# Shaping a minibinder for a halobacterial phosphopantetheinyl transferase domain

The target, a 4'-phosphopantetheinyl transferase domain-containing protein from Halobacteria, is modelled with this sequence: MTMREEGTSDGDAGGNTADTVDSVTFTDAKPRTGLSSDSSPVVRHGIDLVSIERIASLLAEFGESFRDRAFTKSERAYCDRQGTPAQHYAARWAAKEAFCKTLDAASPAIPLDSVAVVRKRADPHLRLEPPATEAFGRMLARRNVSPETVELAVSLSHDKDAGYAIGSVTVFSIDSSLDE

The starting minibinder has 76 residues: MKLTKEMFNDKDYRKYLEQLFTLFLKDEKDEKIYEENKEKMLKKAFELLFEKKENGEHLEYFEVAAEVFREFKKKS

Co-folded model of the target and the binder:
Amino acid sequence: MTMREEGTSDGDAGGNTADTVDSVTFTDAKPRTGLSSDSSPVVRHGIDLVSIERIASLLAEFGESFRDRAFTKSERAYCDRQGTPAQHYAARWAAKEAFCKTLDAASPAIPLDSVAVVRKRADPHLRLEPPATEAFGRMLARRNVSPETVELAVSLSHDKDAGYAIGSVTVFSIDSSLDE
Amino acid sequence: MKLTKEMFNDKDYRKYLEQLFTLFLKDEKDEKIYEENKEKMLKKAFELLFEKKENGEHLEYFEVAAEVFREFKKKS
């Protein structure tokens, strides 16, 4: 669903160079980390901060509709057996929104229940289902990145007393599979 | 998420708002209300969010989408 806002703003060559007569001038003014190989890492990152109280309000007001459309059955089962489910729902919402923020502007919106936070020996992982797998795969293809080289790292946390949950997702390429 | 006037026509921003609305559709009646009013609801949500930004308020996307949906459901 949510498209990732690319965090390229500080690397933007368009400071005031769009207003100058010579955009090439800044090519020499800043060192460019131009990699001469095809092994450029694909680094995309998403982060999302979510109010636990607001998620709790949505859970109370919209009940099954909110749960069914935003969360998988396994996520609901995990969250509902916790002592305070709302913070666990909020953390999963934040992690899934963070994943969506790793998608580019050409990617379609995806249903949040096509992205699931799963636990493997206590560690969080993302499991993608269609259409999330298709959107993610097409994004990688547009960037000329082989899916076999890509890893997703997810982290999530919540603080009931502070009232927030946070999710972070990093997409990176294992470049040891490239022309070395 | 930084909100500007140009973002109403931004495809990614519109996709985000659309996803939020679909979370609130409980049945076929709600879906019909949404289908018939989608552009008006998107416009209303954007207007409320932009007004809050101009007033220096925290942007609460979930709450604005829910409030807009409640408004259109009440009219039907």
């Amino acid at each position: 669903m949510t498209m990732r806002e690319e965090g390229t703003s500080d690397g933007d060559a368009g400071g005031n160079t769009a207003d100058t007569v010579d955009s090439v001038t800044f090519t020499d003014a800043k060192p460019r980390t131009g990699l001469s190989s095809d092994s450029s890492p694909v680094v995309r990152h998403g982060i999302d901060l979510v109010s636990i109280e607001r998620i709790a309000s949505l859970l109370a007001e919209f009940g099954e509709s909110f749960r069914d459309r935003a969360f998988t059955k396994s996520e609901r089962a995990y969250c509902d057996r916790q002592g305070t489910p709302a913070q666990h729902y909020a953390a999963r919402w934040a992690a899934k929104e963070a994943f969506c923020k790793t998608l580019d502007a050409a990617s379609p919106a995806i249903p949040l229940d096509s992205v699931a936070v799963v636990r493997k020996r206590a560690d969080p992982h993302l499991r993608l289902e269609p259409p999330a797998t298709e959107a993610f795969g097409r994004m990688l293809a547009r960037r000329n990145v082989s899916p076999e080289t890509v890893e997703l790292a997810v982290s999530l946390s919540h603080d009931k007393d502070a009232g927030y949950a946070i999710g972070s997702v990093t997409v990176f390429s294992i470049d040891s599979s490239l022309d070395e | 998420m930084k909100l500007t006037k140009e973002m109403f026509n931004d495809k990614d921003y519109r996709k985000y708002l659309e996803q939020l609305f679909t979370l609130f559709l409980k049945d076929e009646k709600d879906e019909k209300i949404y289908e018939e009013n989608k552009e008006k609801m998107l416009k209303k949500a954007f207007e409320l969010l932009f007004e809050k930004k101009e007033n220096g308020e925290h942007l609460e996307y979930f709450e604005v989408a829910a409030e807009v949906f409640r408004e259109f459901k009440k009219k039907s």

The site on the target combines hydrophobic side chains (Val50, Leu58, Phe62, Phe66, Trp93), charged ones (Arg54, Glu61, Arg69, Glu97) and a loop spanning Ala105 to Pro111. All structures and outcomes here are computed, and none is confirmed by experiment.

Each design is made from the best so far, called the reference, and compared with it. The first reference is the starting design, which has no reliable placement on the target.

## The binder's second and fourth helices

Design 1 puts isoleucine in place of Tyr16 in helix 2, and predicted binding is reduced. Neither version docks convincingly, so contacts cannot explain the loss.

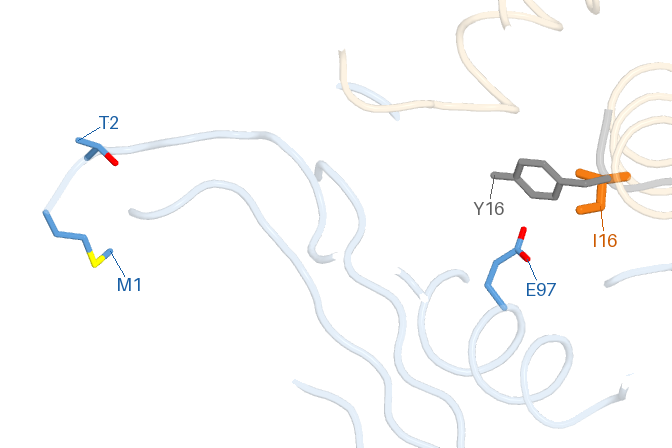
Isoleucine (orange) in place of Tyr16 (gray), with target Met1, Thr2 and Glu97 (blue). Throughout, dashed lines are the polar contacts of just the one model drawn; only those that persist from model to model count as bonds in the text.

Design 2 sets tyrosine in place of Phe62 and proline in place of Glu63, both in helix 4, against the reference, and the predicted advantage goes to the reference. A hydroxyl is added while a charge and a backbone NH are removed, but the placement is too uncertain to show which matters.

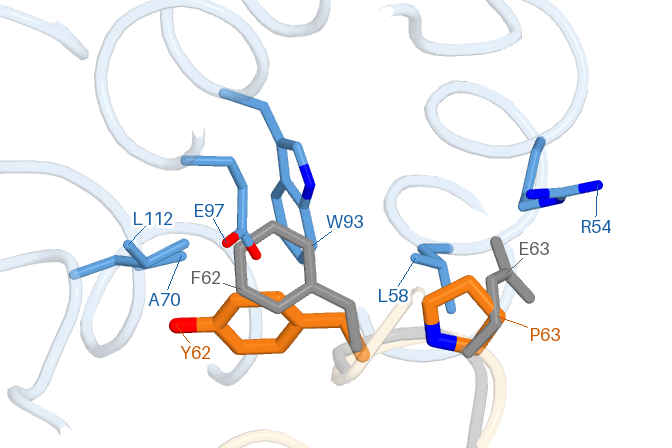
Tyrosine and proline in place of binder Phe62 and Glu63, overlaid in the new pose, with target Arg54, Leu58 and Trp93.

In design 3, isoleucine in place of Leu20 and lysine in place of Leu23, both in helix 2, together appear to disfavor modelled binding. Again there is no dependable interface to interpret.

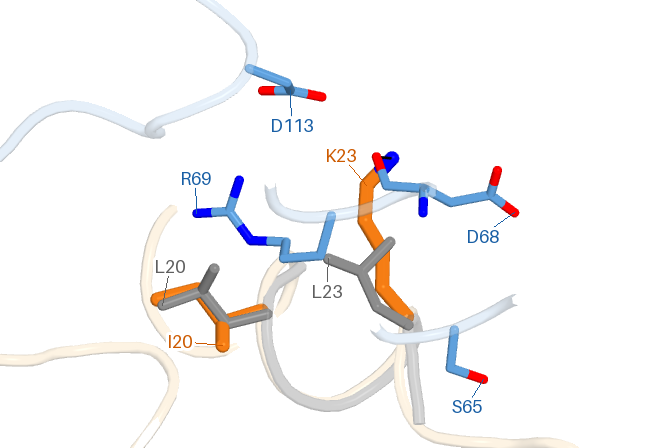
Isoleucine and lysine in place of Leu20 and Leu23, overlaid in the new pose, with target Ser65, Asp68 and Arg69.

Design 4 carries tyrosine in place of Lys15 in helix 2, and its computed binding is weaker than that of the reference. Trading a charge for a ring leaves the binder's position unresolved.

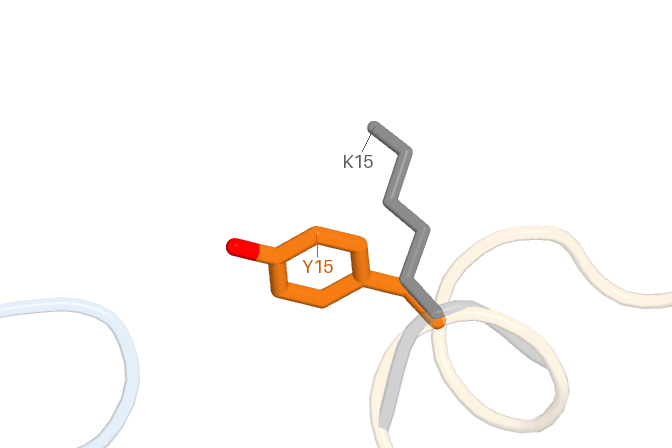
Tyrosine in place of Lys15, overlaid in the new pose, with no target residue near enough to draw.

With alanine in place of Lys15 and tryptophan in place of Phe24, both in helix 2, design 5 is expected to bind less well. One side chain shrinks and the other grows, and their effects cannot be separated or traced to contacts.

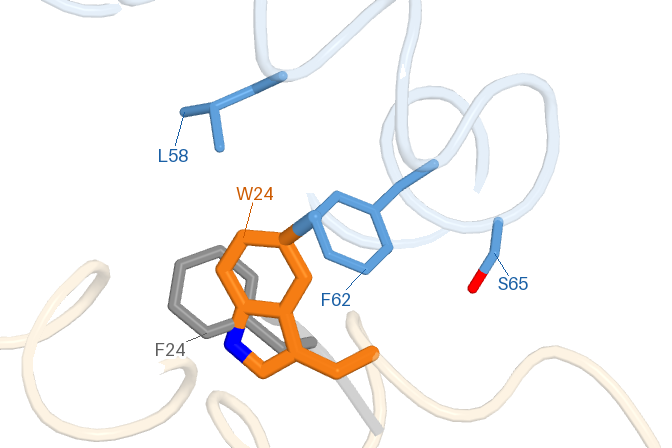
Tryptophan in place of Phe24, with target Leu58, Phe62 and Ser65.

Design 6 has methionine in place of both Gln19 in helix 2 and Ala66 in helix 4, and the prediction favors the reference. The added hydrophobic surface brings no settled docking, and the starting design stays.

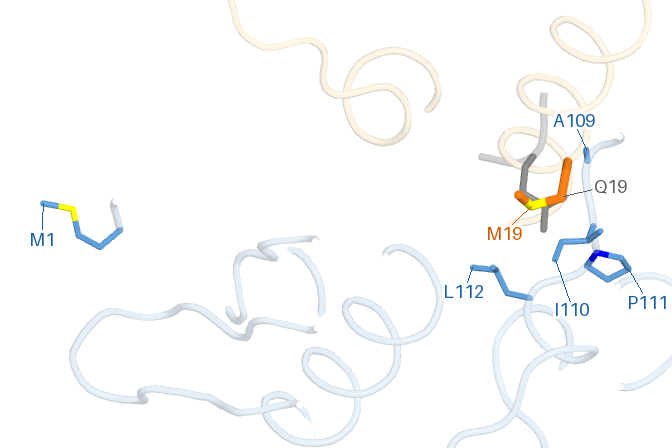
Methionine in place of Gln19, with target Ala109, Ile110, Pro111 and Leu112.

## The target's loop and the surface around Trp93

Taken on its own, tyrosine in place of Asp12 in helix 2 appears to favor modelled binding, and design 7 becomes the reference. The binder now has a defined placement, with Tyr12 against target Ala109. An aromatic ring plausibly suits this largely nonpolar loop better than a short carboxylate that prefers water.

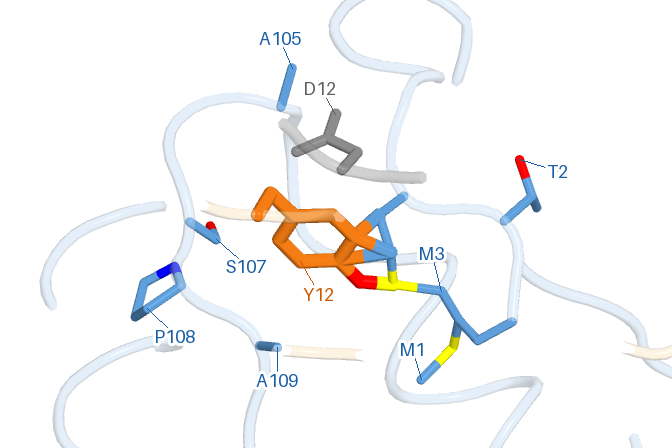
Tyrosine in place of Asp12, with target Ala105, Ser107, Pro108 and Ala109.

Design 8 carries histidine in place of Phe62 in helix 4, and its predicted binding is weaker than that of the reference. The phenylalanine nestles among target Val50, Arg54, Ile55, Leu58 and Trp93, whereas with histidine the docking becomes uncertain. A smaller, polar ring probably matches this mostly hydrophobic patch poorly.

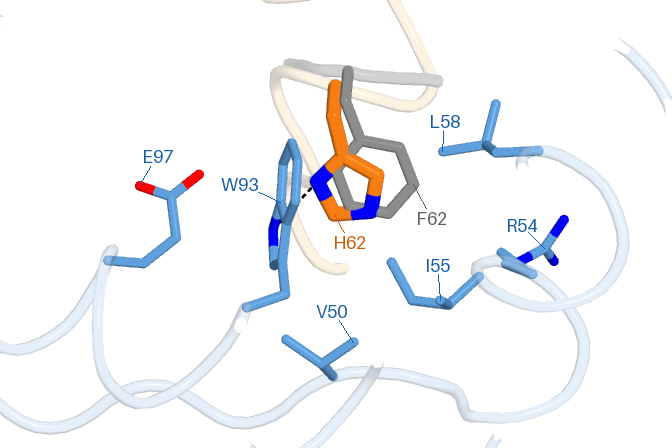
Histidine in place of binder Phe62, with target Val50, Arg54, Ile55, Leu58 and Trp93.

With aspartate in place of Tyr12 and phenylalanine in place of Tyr13, both in helix 2, design 9 has reduced computed binding. The defined placement disappears. Tyr12 touches target Ala109 in the reference while Tyr13 has no consistent partner, so the return to aspartate is the likelier cause.

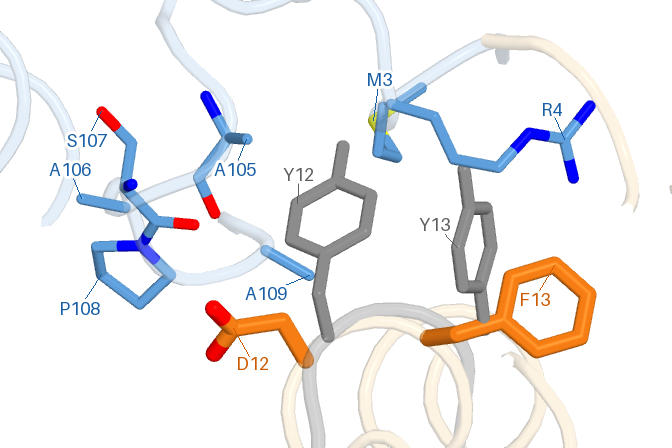
Aspartate and phenylalanine in place of Tyr12 and Tyr13, overlaid in the earlier pose, with target Ala105 to Ala109.

Design 10 combines methionine in place of Leu23 in helix 2 with phenylalanine in place of Glu60 in a loop, and the predicted advantage lies with the reference. There, Leu23 rests against target Phe66, Arg69, Ala70 and Trp93, and its backbone hydrogen-bonds to Ser65. Binder Glu60 only grazes target Leu49, Val50 and Arg54. The variant cannot be placed reliably, perhaps because the leucine's fit is disturbed, although either substitution could be responsible.

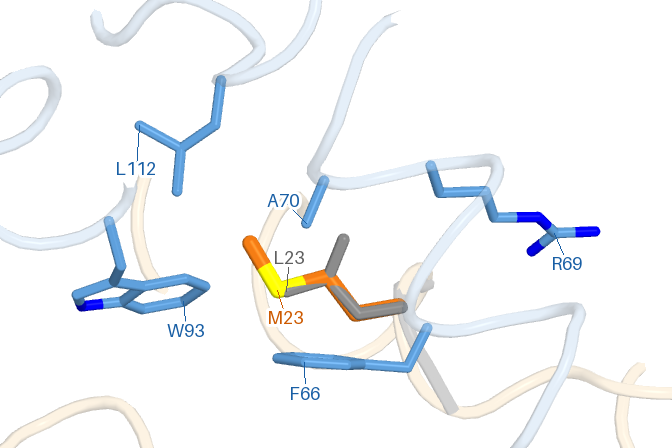
Methionine in place of Leu23, overlaid in the earlier pose, with target Phe66, Arg69, Ala70 and Trp93.

## Target Glu97 and the neighboring surfaces

By itself, lysine in place of Tyr16 in helix 2 appears to favor computed binding, making design 11 the reference. A hydrogen bond to target Glu97 becomes a salt bridge, so charge pairing probably explains the gain. The isoleucine of design 1 could offer neither interaction.

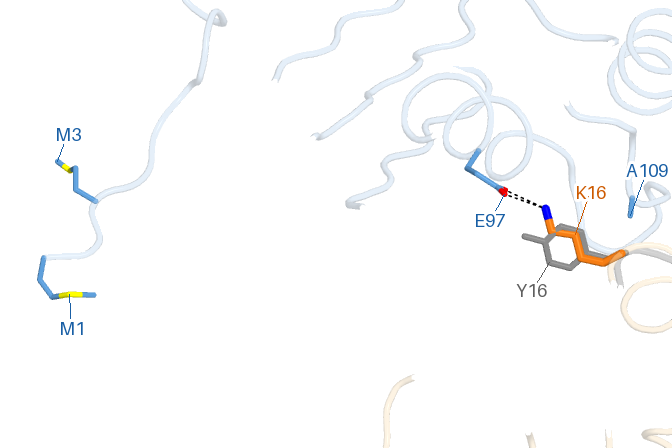
Lysine in place of Tyr16, with target Glu97 and Ala109.

Design 12 carries methionine in place of both Gln19 in helix 2 and Lys26 in the following loop, and its predicted binding is stronger, so it becomes the reference. Met19 gives up glutamine's hydrogen bond to the backbone of target Ala109 but still lies against Ala109, Ile110 and Pro111. Where Lys26 skims target Glu61, Phe62 and Ser65, Met26 settles onto Phe62, a good partner for a flexible nonpolar chain.

Elsewhere, the backbone of binder Leu25 gains a hydrogen bond to target Ser65, and binder Ala66 leaves target Phe62. Neither methionine can take sole credit, and Met19 also appears in the unsuccessful design 6.

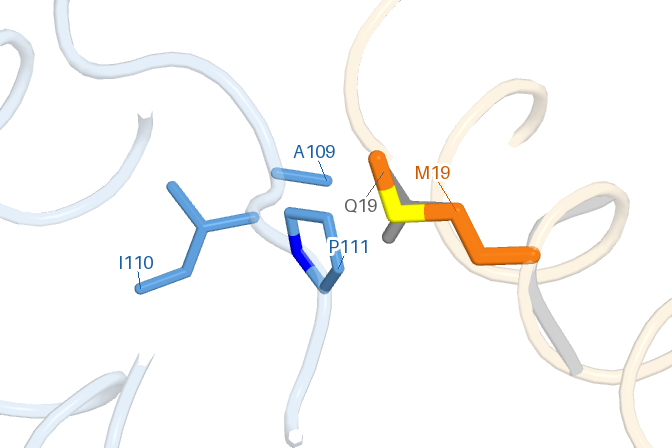
Methionine in place of Gln19, overlaid in the new pose, with target Ala109, Ile110 and Pro111.

With aspartate in place of Tyr12 as its only substitution, design 13 has greatly reduced predicted binding. Tyrosine covers target Pro108 and Ala109, whereas aspartate finds no lasting contact. Binder Met19 slips from target Ile110 and Pro111 to Leu112, and binder Leu23 loses a backbone hydrogen bond with target Phe66. New packing of binder Lys15 on target Pro108 and binder Ala66 on target Phe62 does not compensate. The tyrosine seems to help seat the whole helix.

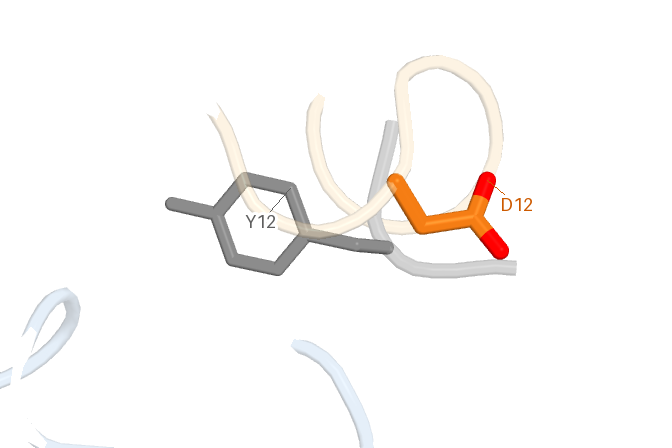
Aspartate in place of Tyr12, overlaid in the new pose, with no target residue near enough to draw.

Design 14 has proline in place of Lys15 in helix 2 and alanine in place of Phe62 in helix 4, and the computed advantage goes to the reference. Pro15 only brushes target Ala109, where lysine packs. Ala62 keeps target Trp93 but loses Val50, Arg54 and Leu58. The binder shifts: its Tyr12 and Met19 lose contacts with the target loop, while its Phe24 and Ala66 reach target Phe66 and Phe62, respectively. Helix strain from proline and loss of the ring are both plausible causes.

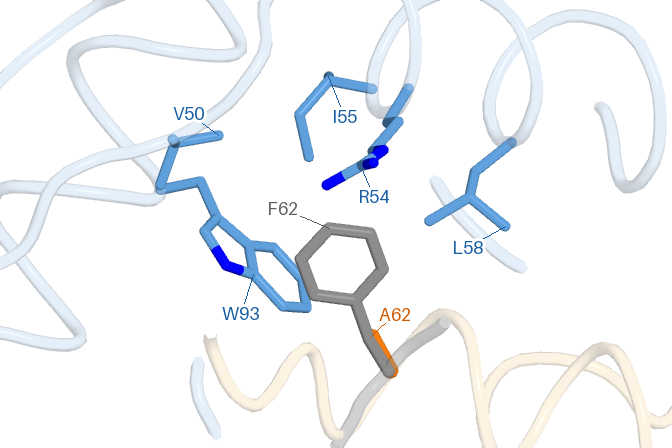
Alanine in place of binder Phe62, with target Val50, Arg54, Leu58 and Trp93.

## Positions in and around the interface

Taken alone, alanine in place of Lys53 in helix 3 appears neutral for modelled binding, and design 15 is not carried forward. Neither side chain consistently meets the target.

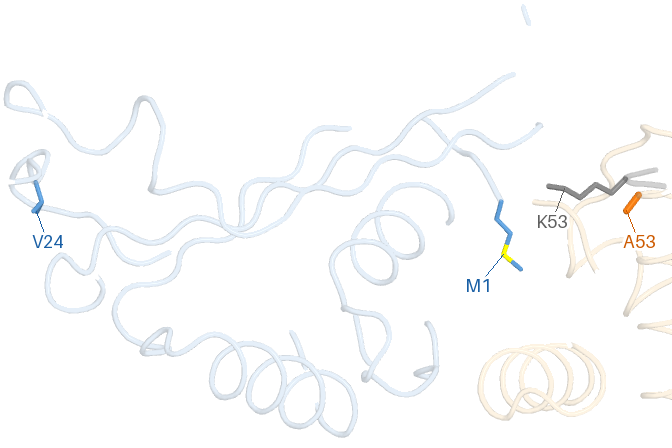
Alanine in place of Lys53, with target Met1 and Val24.

Design 16 carries serine in place of Lys15 in helix 2 and isoleucine in place of Phe69 in helix 4, and its predicted binding is stronger than that of the reference, which it replaces. Where lysine leans on target Ala109, serine hydrogen-bonds to that residue's backbone and touches Pro108. Ile69 hardly reaches target Phe62, against which Phe69 packs.

Binder Lys16, Met19 and Phe24 gain contacts with target Ala109, Leu112 and Phe66, respectively. Meanwhile Tyr12 leaves target Pro108, and Met19 leaves target Ala109 and Ile110. A short hydroxyl side chain may suit the loop's backbone, but neither substitution is tested alone.

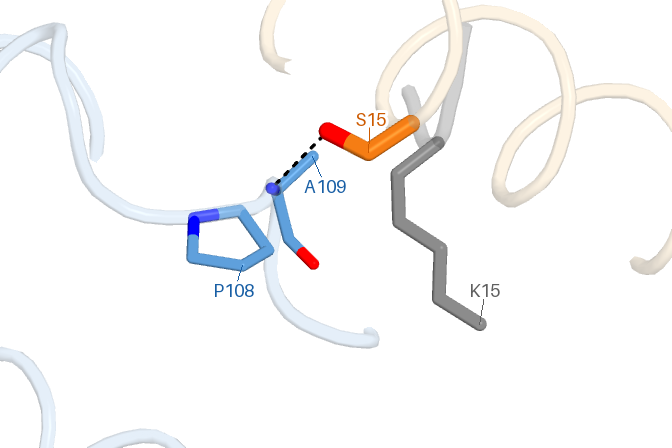
Serine in place of Lys15, with target Pro108 and Ala109.

With isoleucine in place of Leu3 in the opening loop and leucine in place of Met7 in helix 1, design 17 is expected to bind about equally well. Neither position engages the target steadily before or after, and the reference stands.

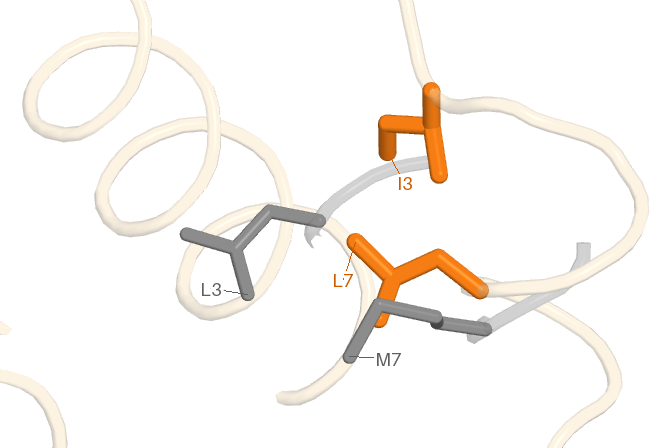
Isoleucine and leucine in place of Leu3 and Met7, overlaid in the new pose, with no target residue near enough to draw.

## The interface as a whole

Design 16 is the best overall, with a confidently modelled interface and far better predicted binding than the start. It carries Tyr12, Ser15, Lys16, Met19, Met26 and Ile69.

Its sequence is: MKLTKEMFNDKYYRSKLEMLFTLFLMDEKDEKIYEENKEKMLKKAFELLFEKKENGEHLEYFEVAAEVIREFKKKS

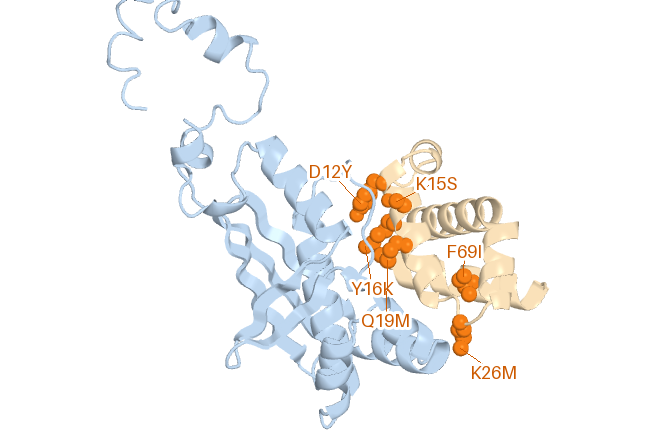
The final complex, with the target pale blue, the binder pale orange and the substituted side chains as orange spheres.

Along the target loop, the predictions favor tyrosine at binder position 12, now against Ala105, and lysine at 16 to pair with target Glu97. Single substitutions support both. Serine at 15 for the loop backbone, methionines at 19 and 26 for target Leu112 and Phe62, and isoleucine at 69 are favored only as parts of paired substitutions.

The modelled hydrophobic center uses large nonpolar side chains: binder Leu20, Leu23 and Phe62 on target Trp93, and binder Phe24 on target Leu58, Phe62 and Phe66. Around it, binder Glu31, Glu63 and Arg70 form salt bridges with target Arg69, Arg54 and Glu61, respectively, though none is tested in isolation.

The predictions argue most clearly against aspartate at binder position 12 and histidine at 62. Paired substitutions also caution against proline at 15 or 63, alanine or tyrosine at 62, and replacing Leu23, while the changes tried away from the interface offer no predicted gain.